# Side-chain swaps in a minibinder against an actinomycete oxidoreductase

The target is an oxidoreductase from Actinomycetes, possibly a single domain of the enzyme. Its site comprises a helix, a neighboring strand and the loops around them. The binder is a 64-residue minibinder. All structures here are models, so every effect on binding is a prediction and none is measured.

Target sequence: MTGRLEGKVAVITGTGRGMARQVALRFAAEGASIVGCDINAEAAEETLAIVRAAGGRMESLHPIDLSNEEDAHQLLEFAVEKFGGIDVLHNSAMQLRLGTVEDSSLAAGNSPSTTH

Starting binder: PLVYKRNKDEEIVEPGFRAVIFIRKQFIQVRVIDIDENSVTVRYADGIIETFRKEEISMIFKIN

The predicted pose of the binder on its target:
Amino acid sequence: MTGRLEGKVAVITGTGRGMARQVALRFAAEGASIVGCDINAEAAEETLAIVRAAGGRMESLHPIDLSNEEDAHQLLEFAVEKFGGIDVLHNSAMQLRLGTVEDSSLAAGNSPSTTH
Amino acid sequence: PLVYKRNKDEEIVEPGFRAVIFIRKQFIQVRVIDIDENSVTVRYADGIIETFRKEEISMIFKIN
Repeated sequence: MTGRLEGKVAVITGTGRGMARQVALRFAAEGASIVGCDINAEAAEETLAIVRAAGGRMESLHPIDLSNEEDAHQLLEFAVEKFGGIDVLHNSAMQLRLGTVEDSSLAAGNSPSTTH
Repeated sequence: PLVYKRNKDEEIVEPGFRAVIFIRKQFIQVRVIDIDENSVTVRYADGIIETFRKEEISMIFKIN
């Protein structure tokens, strides 16, 4: 298998949501080993099954609540345990940087901070 | 291997590192661009630069 991510380990959060599922599929098709997580265990399990059925390498830790620092530690330790490290991190609905209340001055939503 | 145990020492975080930081309940991928005695300056993926007090960062992992 000769993908652009061959030999890389990608941590993808929020894999129970459709967008992160597609990222997991794409990264796995590019040769990456995937570590997924979601607070919704049933949805995360479905993504795991779909990626593996497509021939991808994936492990998933669920349920994981990233508002909990201990869960965040556990996720990164799991990635090391399963695949030896981390090369890429992809957050579902990712903020490019820390958002604050001021970043949502006109829109209090889940949009990326892209006013520039 | 992860370097988060080594971020207890000021010398394990160096300019040029790619890293994942955990701050305010979020994982954020950054490049470390400068380190002072009490602060770390990072560059986000979109090129924006921000400076944090070291105490604001609860976890840092060096990544490849």

Each mutant is built on the incumbent, the best design up to that point, and compared with it.

## The central strands and their surroundings

The F22→L, Q29→M mutant should bind the target more tightly than the starting design. In binder strand 2, the smaller L22 keeps target E69 but loses A72. In strand 3, M29 trades a hydrogen bond to the backbone of target L89 for packing along I86, D87, V88 and L89. The pose shifts, and binder R18 gains a hydrogen bond to the backbone of target I86. Methionine plausibly suits this largely nonpolar stretch, though neither swap is isolated. Both are carried forward.

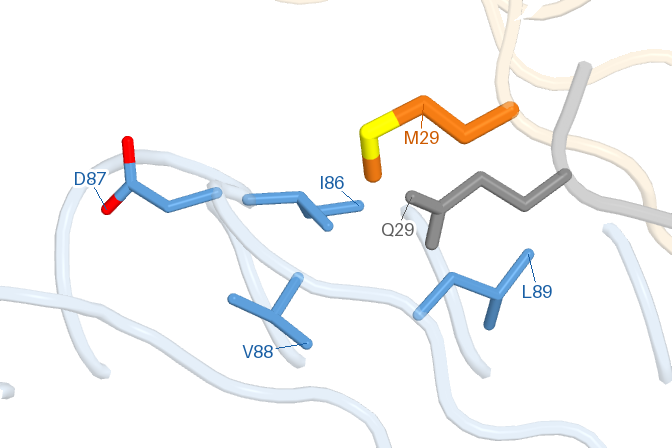
Q29→M beside target I86, D87, V88 and L89, with the old side chain gray, the new one orange and target residues blue, as in the other close-ups. Dashes in these pictures mark polar contacts in a single prediction; the discussion ignores those that don't recur across predictions.

Once F61→R is introduced, the binder is predicted to become weaker. F61, in strand 6, lies against target H73, L76, E77 and V80, whereas the mutant has no reliable pose. Despite the nearby glutamate, a flexible, charged chain probably covers L76 and V80 less well than a ring.

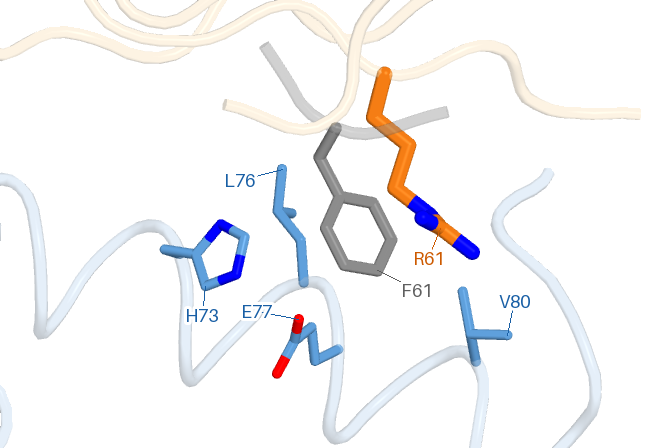
F61→R with target H73, L76, E77 and V80.

For K25→G, the computed verdict is an improved binder, which becomes the incumbent. In the loop before strand 3, K25 rests on target S67, while G25 only grazes L66 in a shifted pose. The contacts do not explain the gain, although glycine may ease the turn.

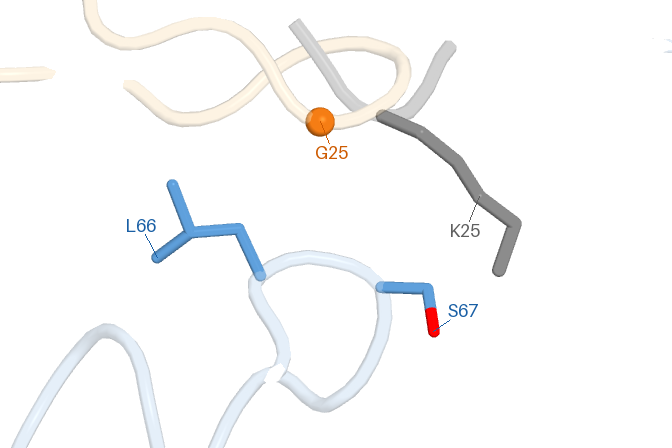
K25→G with target L66 and S67.

The next mutant combines R6→Y with F27→N and is predicted to be a far looser binder than the incumbent. Binder R6, in a loop, has no stable contact at this stage. F27, in strand 3, sits among target T13, L66, A72, L75, L76 and L89, and its backbone hydrogen-bonds to N91. The mutant cannot be placed with confidence. A small amide in this hydrophobic pocket is the likelier cause, though R6→Y may contribute.

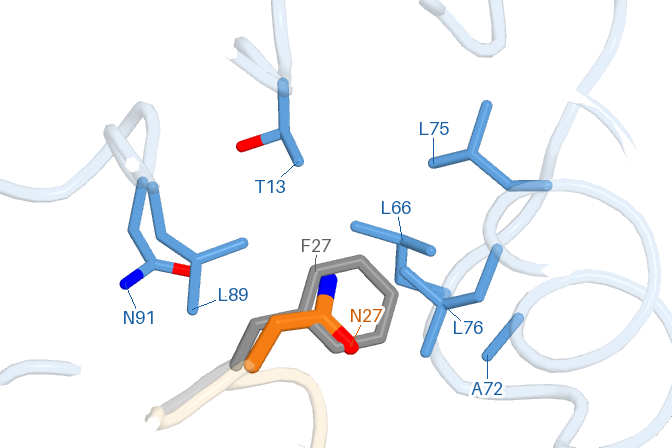
F27→N laid onto the earlier design's pose, with target T13, L66, A72, L75, L76, L89 and N91.

Modeled binding after F27→D and F61→L deteriorates sharply, and again no dependable pose emerges. Aspartate would bury a charge among the pocket's leucines, while L61 offers less surface to the target helix than phenylalanine. Either could be responsible.

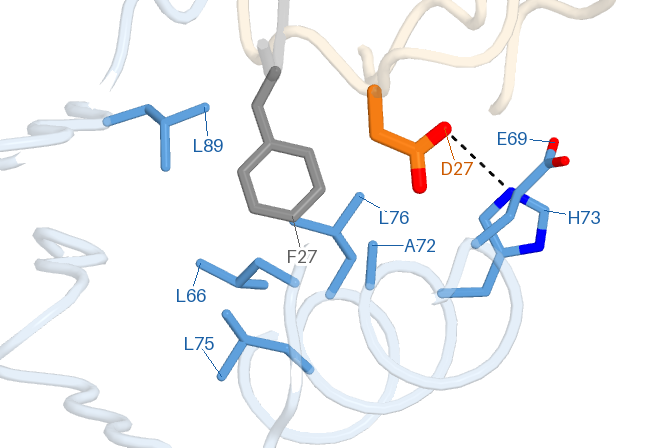
F27→D with target L66, E69, A72, H73, L75, L76 and L89.

## The helix face and flanking loops

The M59→F mutant should bind much more tightly than the incumbent, and it takes over. Both side chains, in strand 6, touch target A72, H73 and L76, so the ring presumably fits the same patch more closely. As the pose adjusts, binder S58 packs against target E69 and hydrogen-bonds to it, while binder V20 leaves L89.

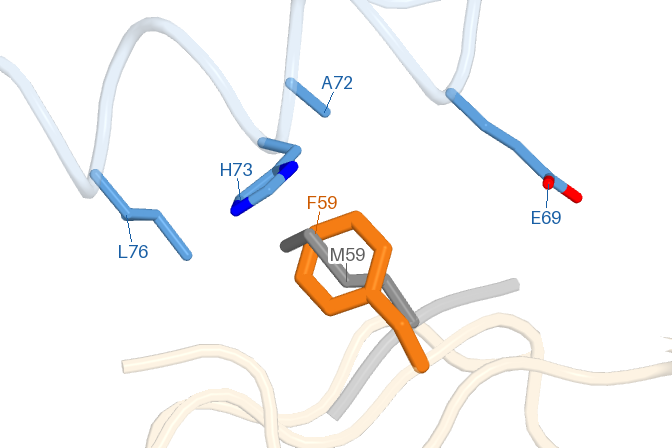
M59→F with target E69, A72, H73 and L76.

With R6→T, the binder becomes weaker in the prediction. In the current incumbent, R6 forms a salt bridge with target E69. The short, neutral threonine makes no lasting contact, so the lost charge pair is a reasonable explanation.

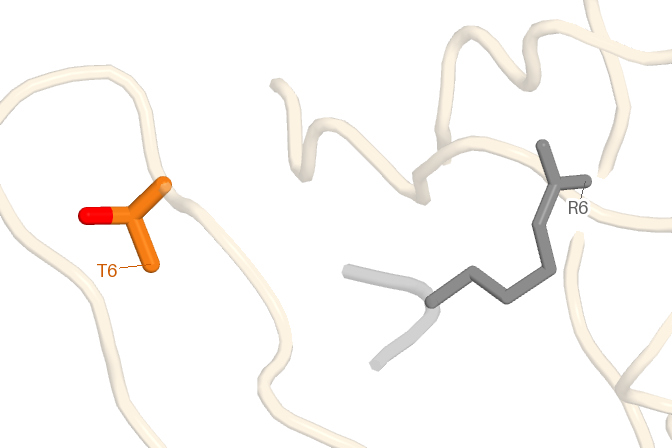
R6→T, with the old binder laid onto the new pose and no target residue close enough to draw.

For I63→V, the predicted verdict is a severely impaired binder. This loop residue near the binder's C terminus still meets target I86 as valine, but the pose moves and binder S58 loses its hydrogen bond to E69. Removing one methyl group may loosen the seating, although the contacts hardly account for so large an effect.

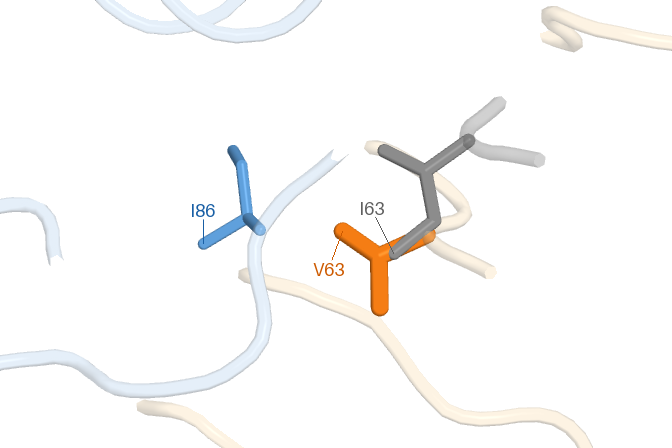
I63→V with target I86.

Pairing R6→P with I28→T gives what is expected to be a much looser binder. P6 forfeits the salt bridge to target E69 and only brushes V80. In strand 3, I28 has marginal contact with target L89, whereas T28 packs against L98. New contacts from binder I48 to target R97 and from F59 to E69 do not compensate. The missing charge and proline's backbone constraint are both possible causes, as is the more polar T28.

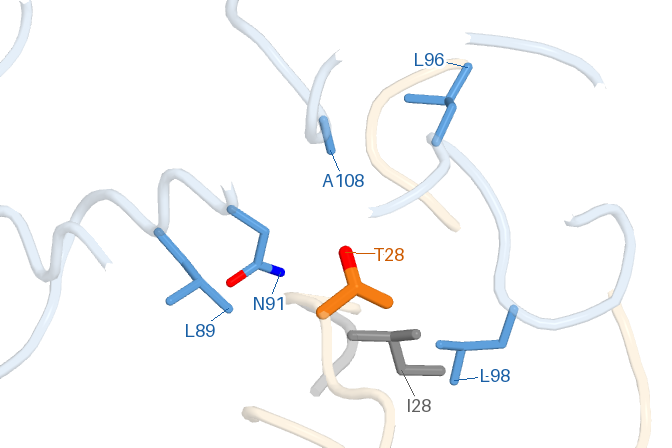
I28→T, with the old binder laid onto the new pose, near target L89, N91, L96, L98 and A108.

## The pocket and the adjoining helix

Predicted binding after Q26→L and F27→Y deteriorates. In strand 3, Q26 skims target N91 and A93, while L26 rests on Q95. Y27 hydrogen-bonds to the backbone of target L66 and keeps A72, but gives up L76 and L89. Satisfying the hydroxyl may draw the ring away from those leucines, though the two swaps cannot be separated.

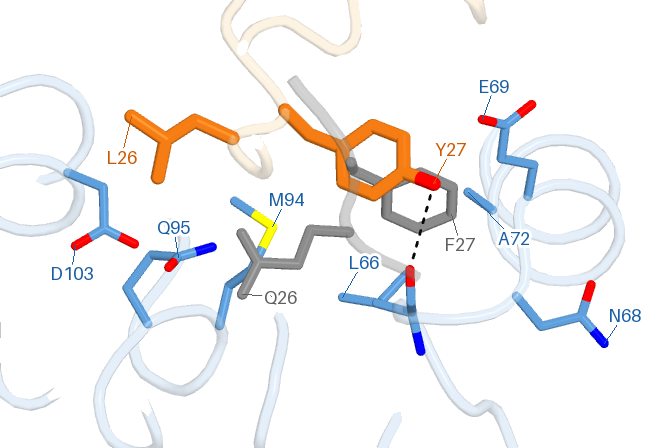
F27→Y and Q26→L with target L66, N68, E69, A72, M94, Q95 and D103.

The F59→Y mutant should bind far less tightly than the incumbent. Y59 gains a hydrogen bond to target H73 and retains L76, but loses A72, and binder L22 comes away from E69. The hydroxyl seems to displace the ring from a close nonpolar fit, at a cost the new bond does not repay.

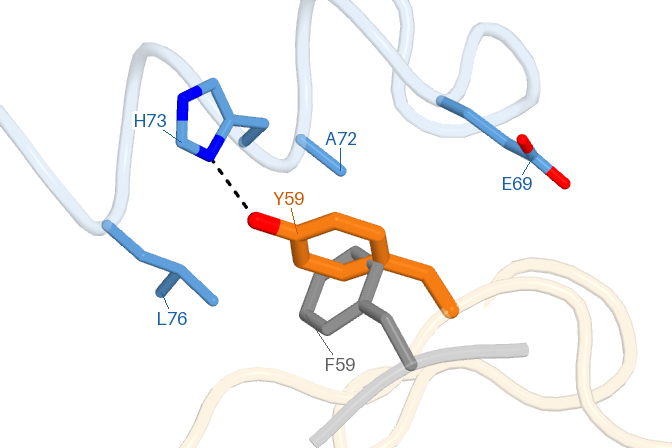
F59→Y with target E69, A72, H73 and L76.

Once F27→W is introduced, the modeled binder becomes much weaker. Tryptophan keeps target L66, A72, L76 and L89 and also reaches T13 and L75, which F27 does not touch in this incumbent. The pose shifts, suggesting that the larger ring crowds the pocket. Wider contact need not mean a better fit.

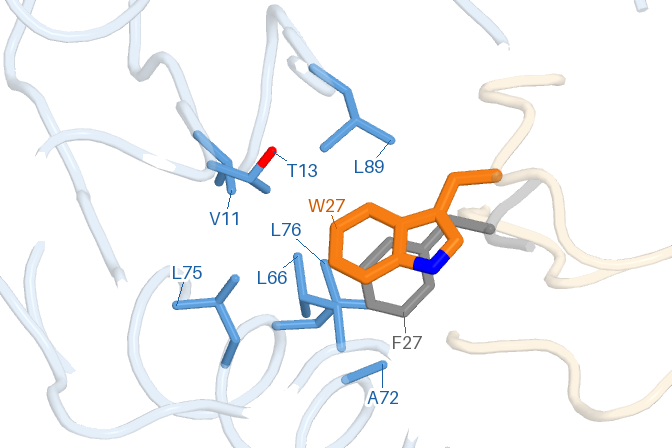
F27→W with target V11, T13, L66, A72, L75, L76 and L89.

For F59→L with F61→L, the computed verdict is a badly impaired binder. The two phenylalanines together cover the target helix from A72 to V80, and without them the pose is uncertain. Leucine preserves hydrophobicity, so size and shape probably matter too.

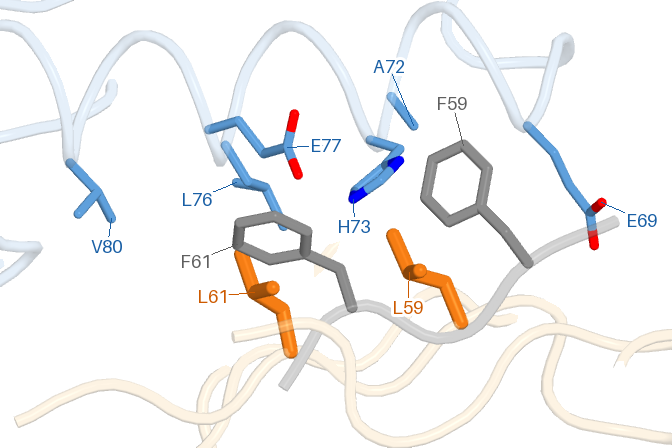
F59→L and F61→L with target E69, A72, H73, L76, E77 and V80.

The mutant carrying M29→F and F59→V is predicted to be about as tight a binder as the incumbent, and it is not retained. F29 adds target L89 to methionine's contacts with I86, D87 and V88. V59 keeps A72 and H73 but misses L76. In the shifted pose, binder L22 and S58 leave E69, while binder V20, Q26 and F61 reach target L89, N91 and I86, respectively. Gains along the target strand may offset losses on the helix, so a ring at 59 is not indispensable in every context.

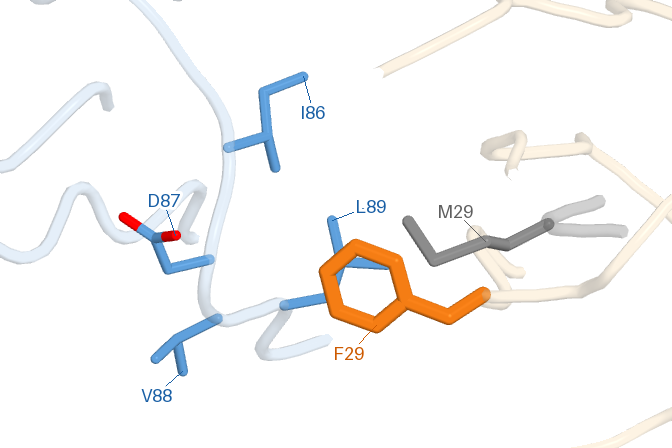
M29→F with target I86, D87, V88 and L89.

## The target strand, helix and periphery

Computed binding after R18→L and F59→M deteriorates greatly. In strand 2, L18 cannot make arginine's hydrogen bond to the backbone of target I86 and has no consistent contact. M59 still touches A72, H73 and L76, but it undoes an earlier large gain, so the cost of R18→L alone is unknown.

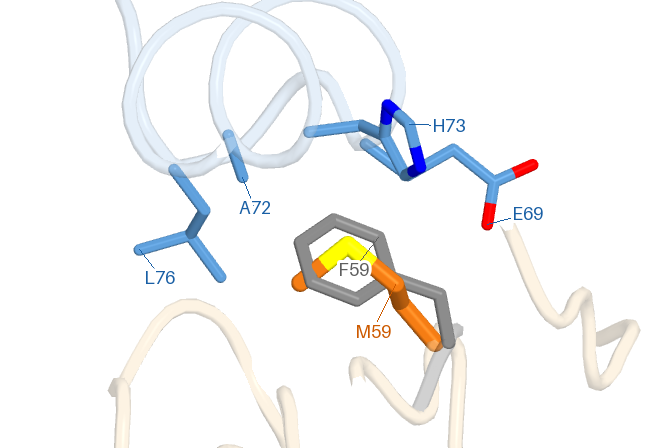
F59→M, with the old binder laid onto the new pose, near target E69, A72, H73 and L76.

The L22→F, F61→Y mutant should bind more tightly than the incumbent, and it replaces that design. The restored F22 extends from target E69 to L66 and A72. Y61 preserves the contacts with H73, L76, E77 and V80, and binder V20 and Q26 gain target L89 and N91. The broader packing at 22 may drive the improvement, but neither swap is tested alone. The hydroxyl at 61 appears at least tolerated, perhaps because H73 and E77 offer polar surroundings.

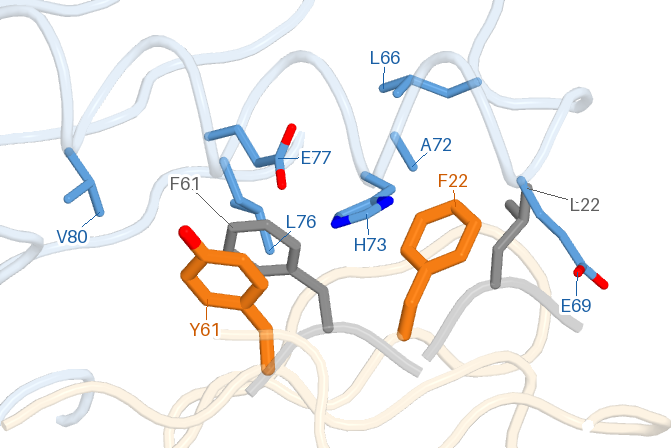
L22→F and F61→Y with target L66, E69, A72, H73, L76, E77 and V80.

With A45→I and Y61→N, the binder is expected to become far weaker. Binder A45, in a loop, makes no regular contact, and isoleucine merely grazes target S111. N61 hydrogen-bonds to H73 and keeps L76 but loses E77 and V80, while binder R18 loses its bond to I86. Reduced coverage of the helix is the more plausible cause.

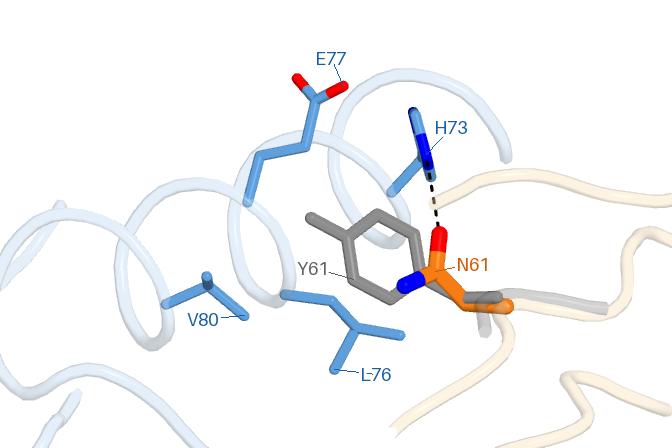
Y61→N with target H73, L76, E77 and V80.

For E50→R, the predicted verdict is an equivalent binder, and the incumbent stays. E50, in strand 5, has no persistent target contact, and arginine only just reaches V101. This position seems too peripheral for charge reversal to matter.

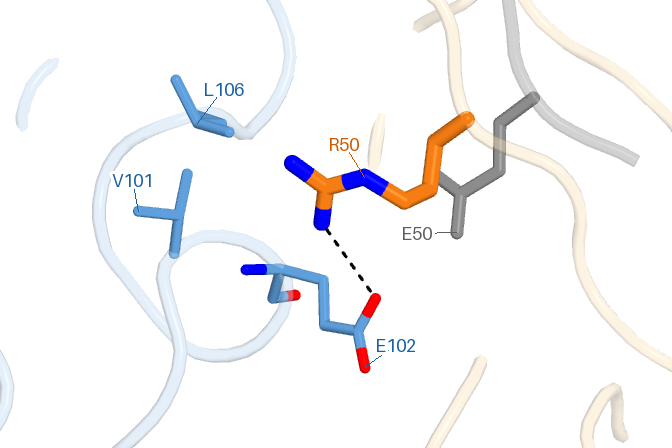
E50→R with target V101, E102 and L106.

## What the target favors

The best design is the L22→F, F61→Y mutant. It differs from the start by K25→G, Q29→M, M59→F and F61→Y, and is predicted to bind far better, with a confidently modeled interface.

Final binder: PLVYKRNKDEEIVEPGFRAVIFIRGQFIMVRVIDIDENSVTVRYADGIIETFRKEEISFIYKIN

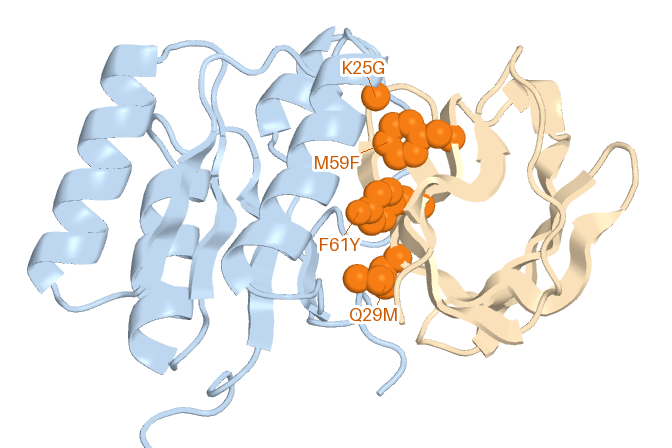
The whole final complex, with the target pale blue, the binder pale orange and side chains that differ from the start as orange spheres.

The predictions favor a hydrophobic interface built around binder F27, which occupies the pocket lined by target L66, A72, L75, L76 and L89. On the target helix they favor phenylalanine at binder position 59 and phenylalanine or tyrosine at 61, with F22 packing alongside. Along target I86 to L89, they favor a sizable nonpolar residue such as M29, although that evidence comes from paired swaps. They also favor glycine at 25, isoleucine at 63 and arginine at 6, even though the R6 salt bridge is not among the final model's contacts. R18, bonded to the target backbone, is reasonable to keep.

The predictions argue against polar, charged or larger residues at 27, a hydroxyl on the ring at 59, and nonaromatic residues at 61. At all three positions, mutants that gain a hydrogen bond while giving up nonpolar packing are computed to bind less well.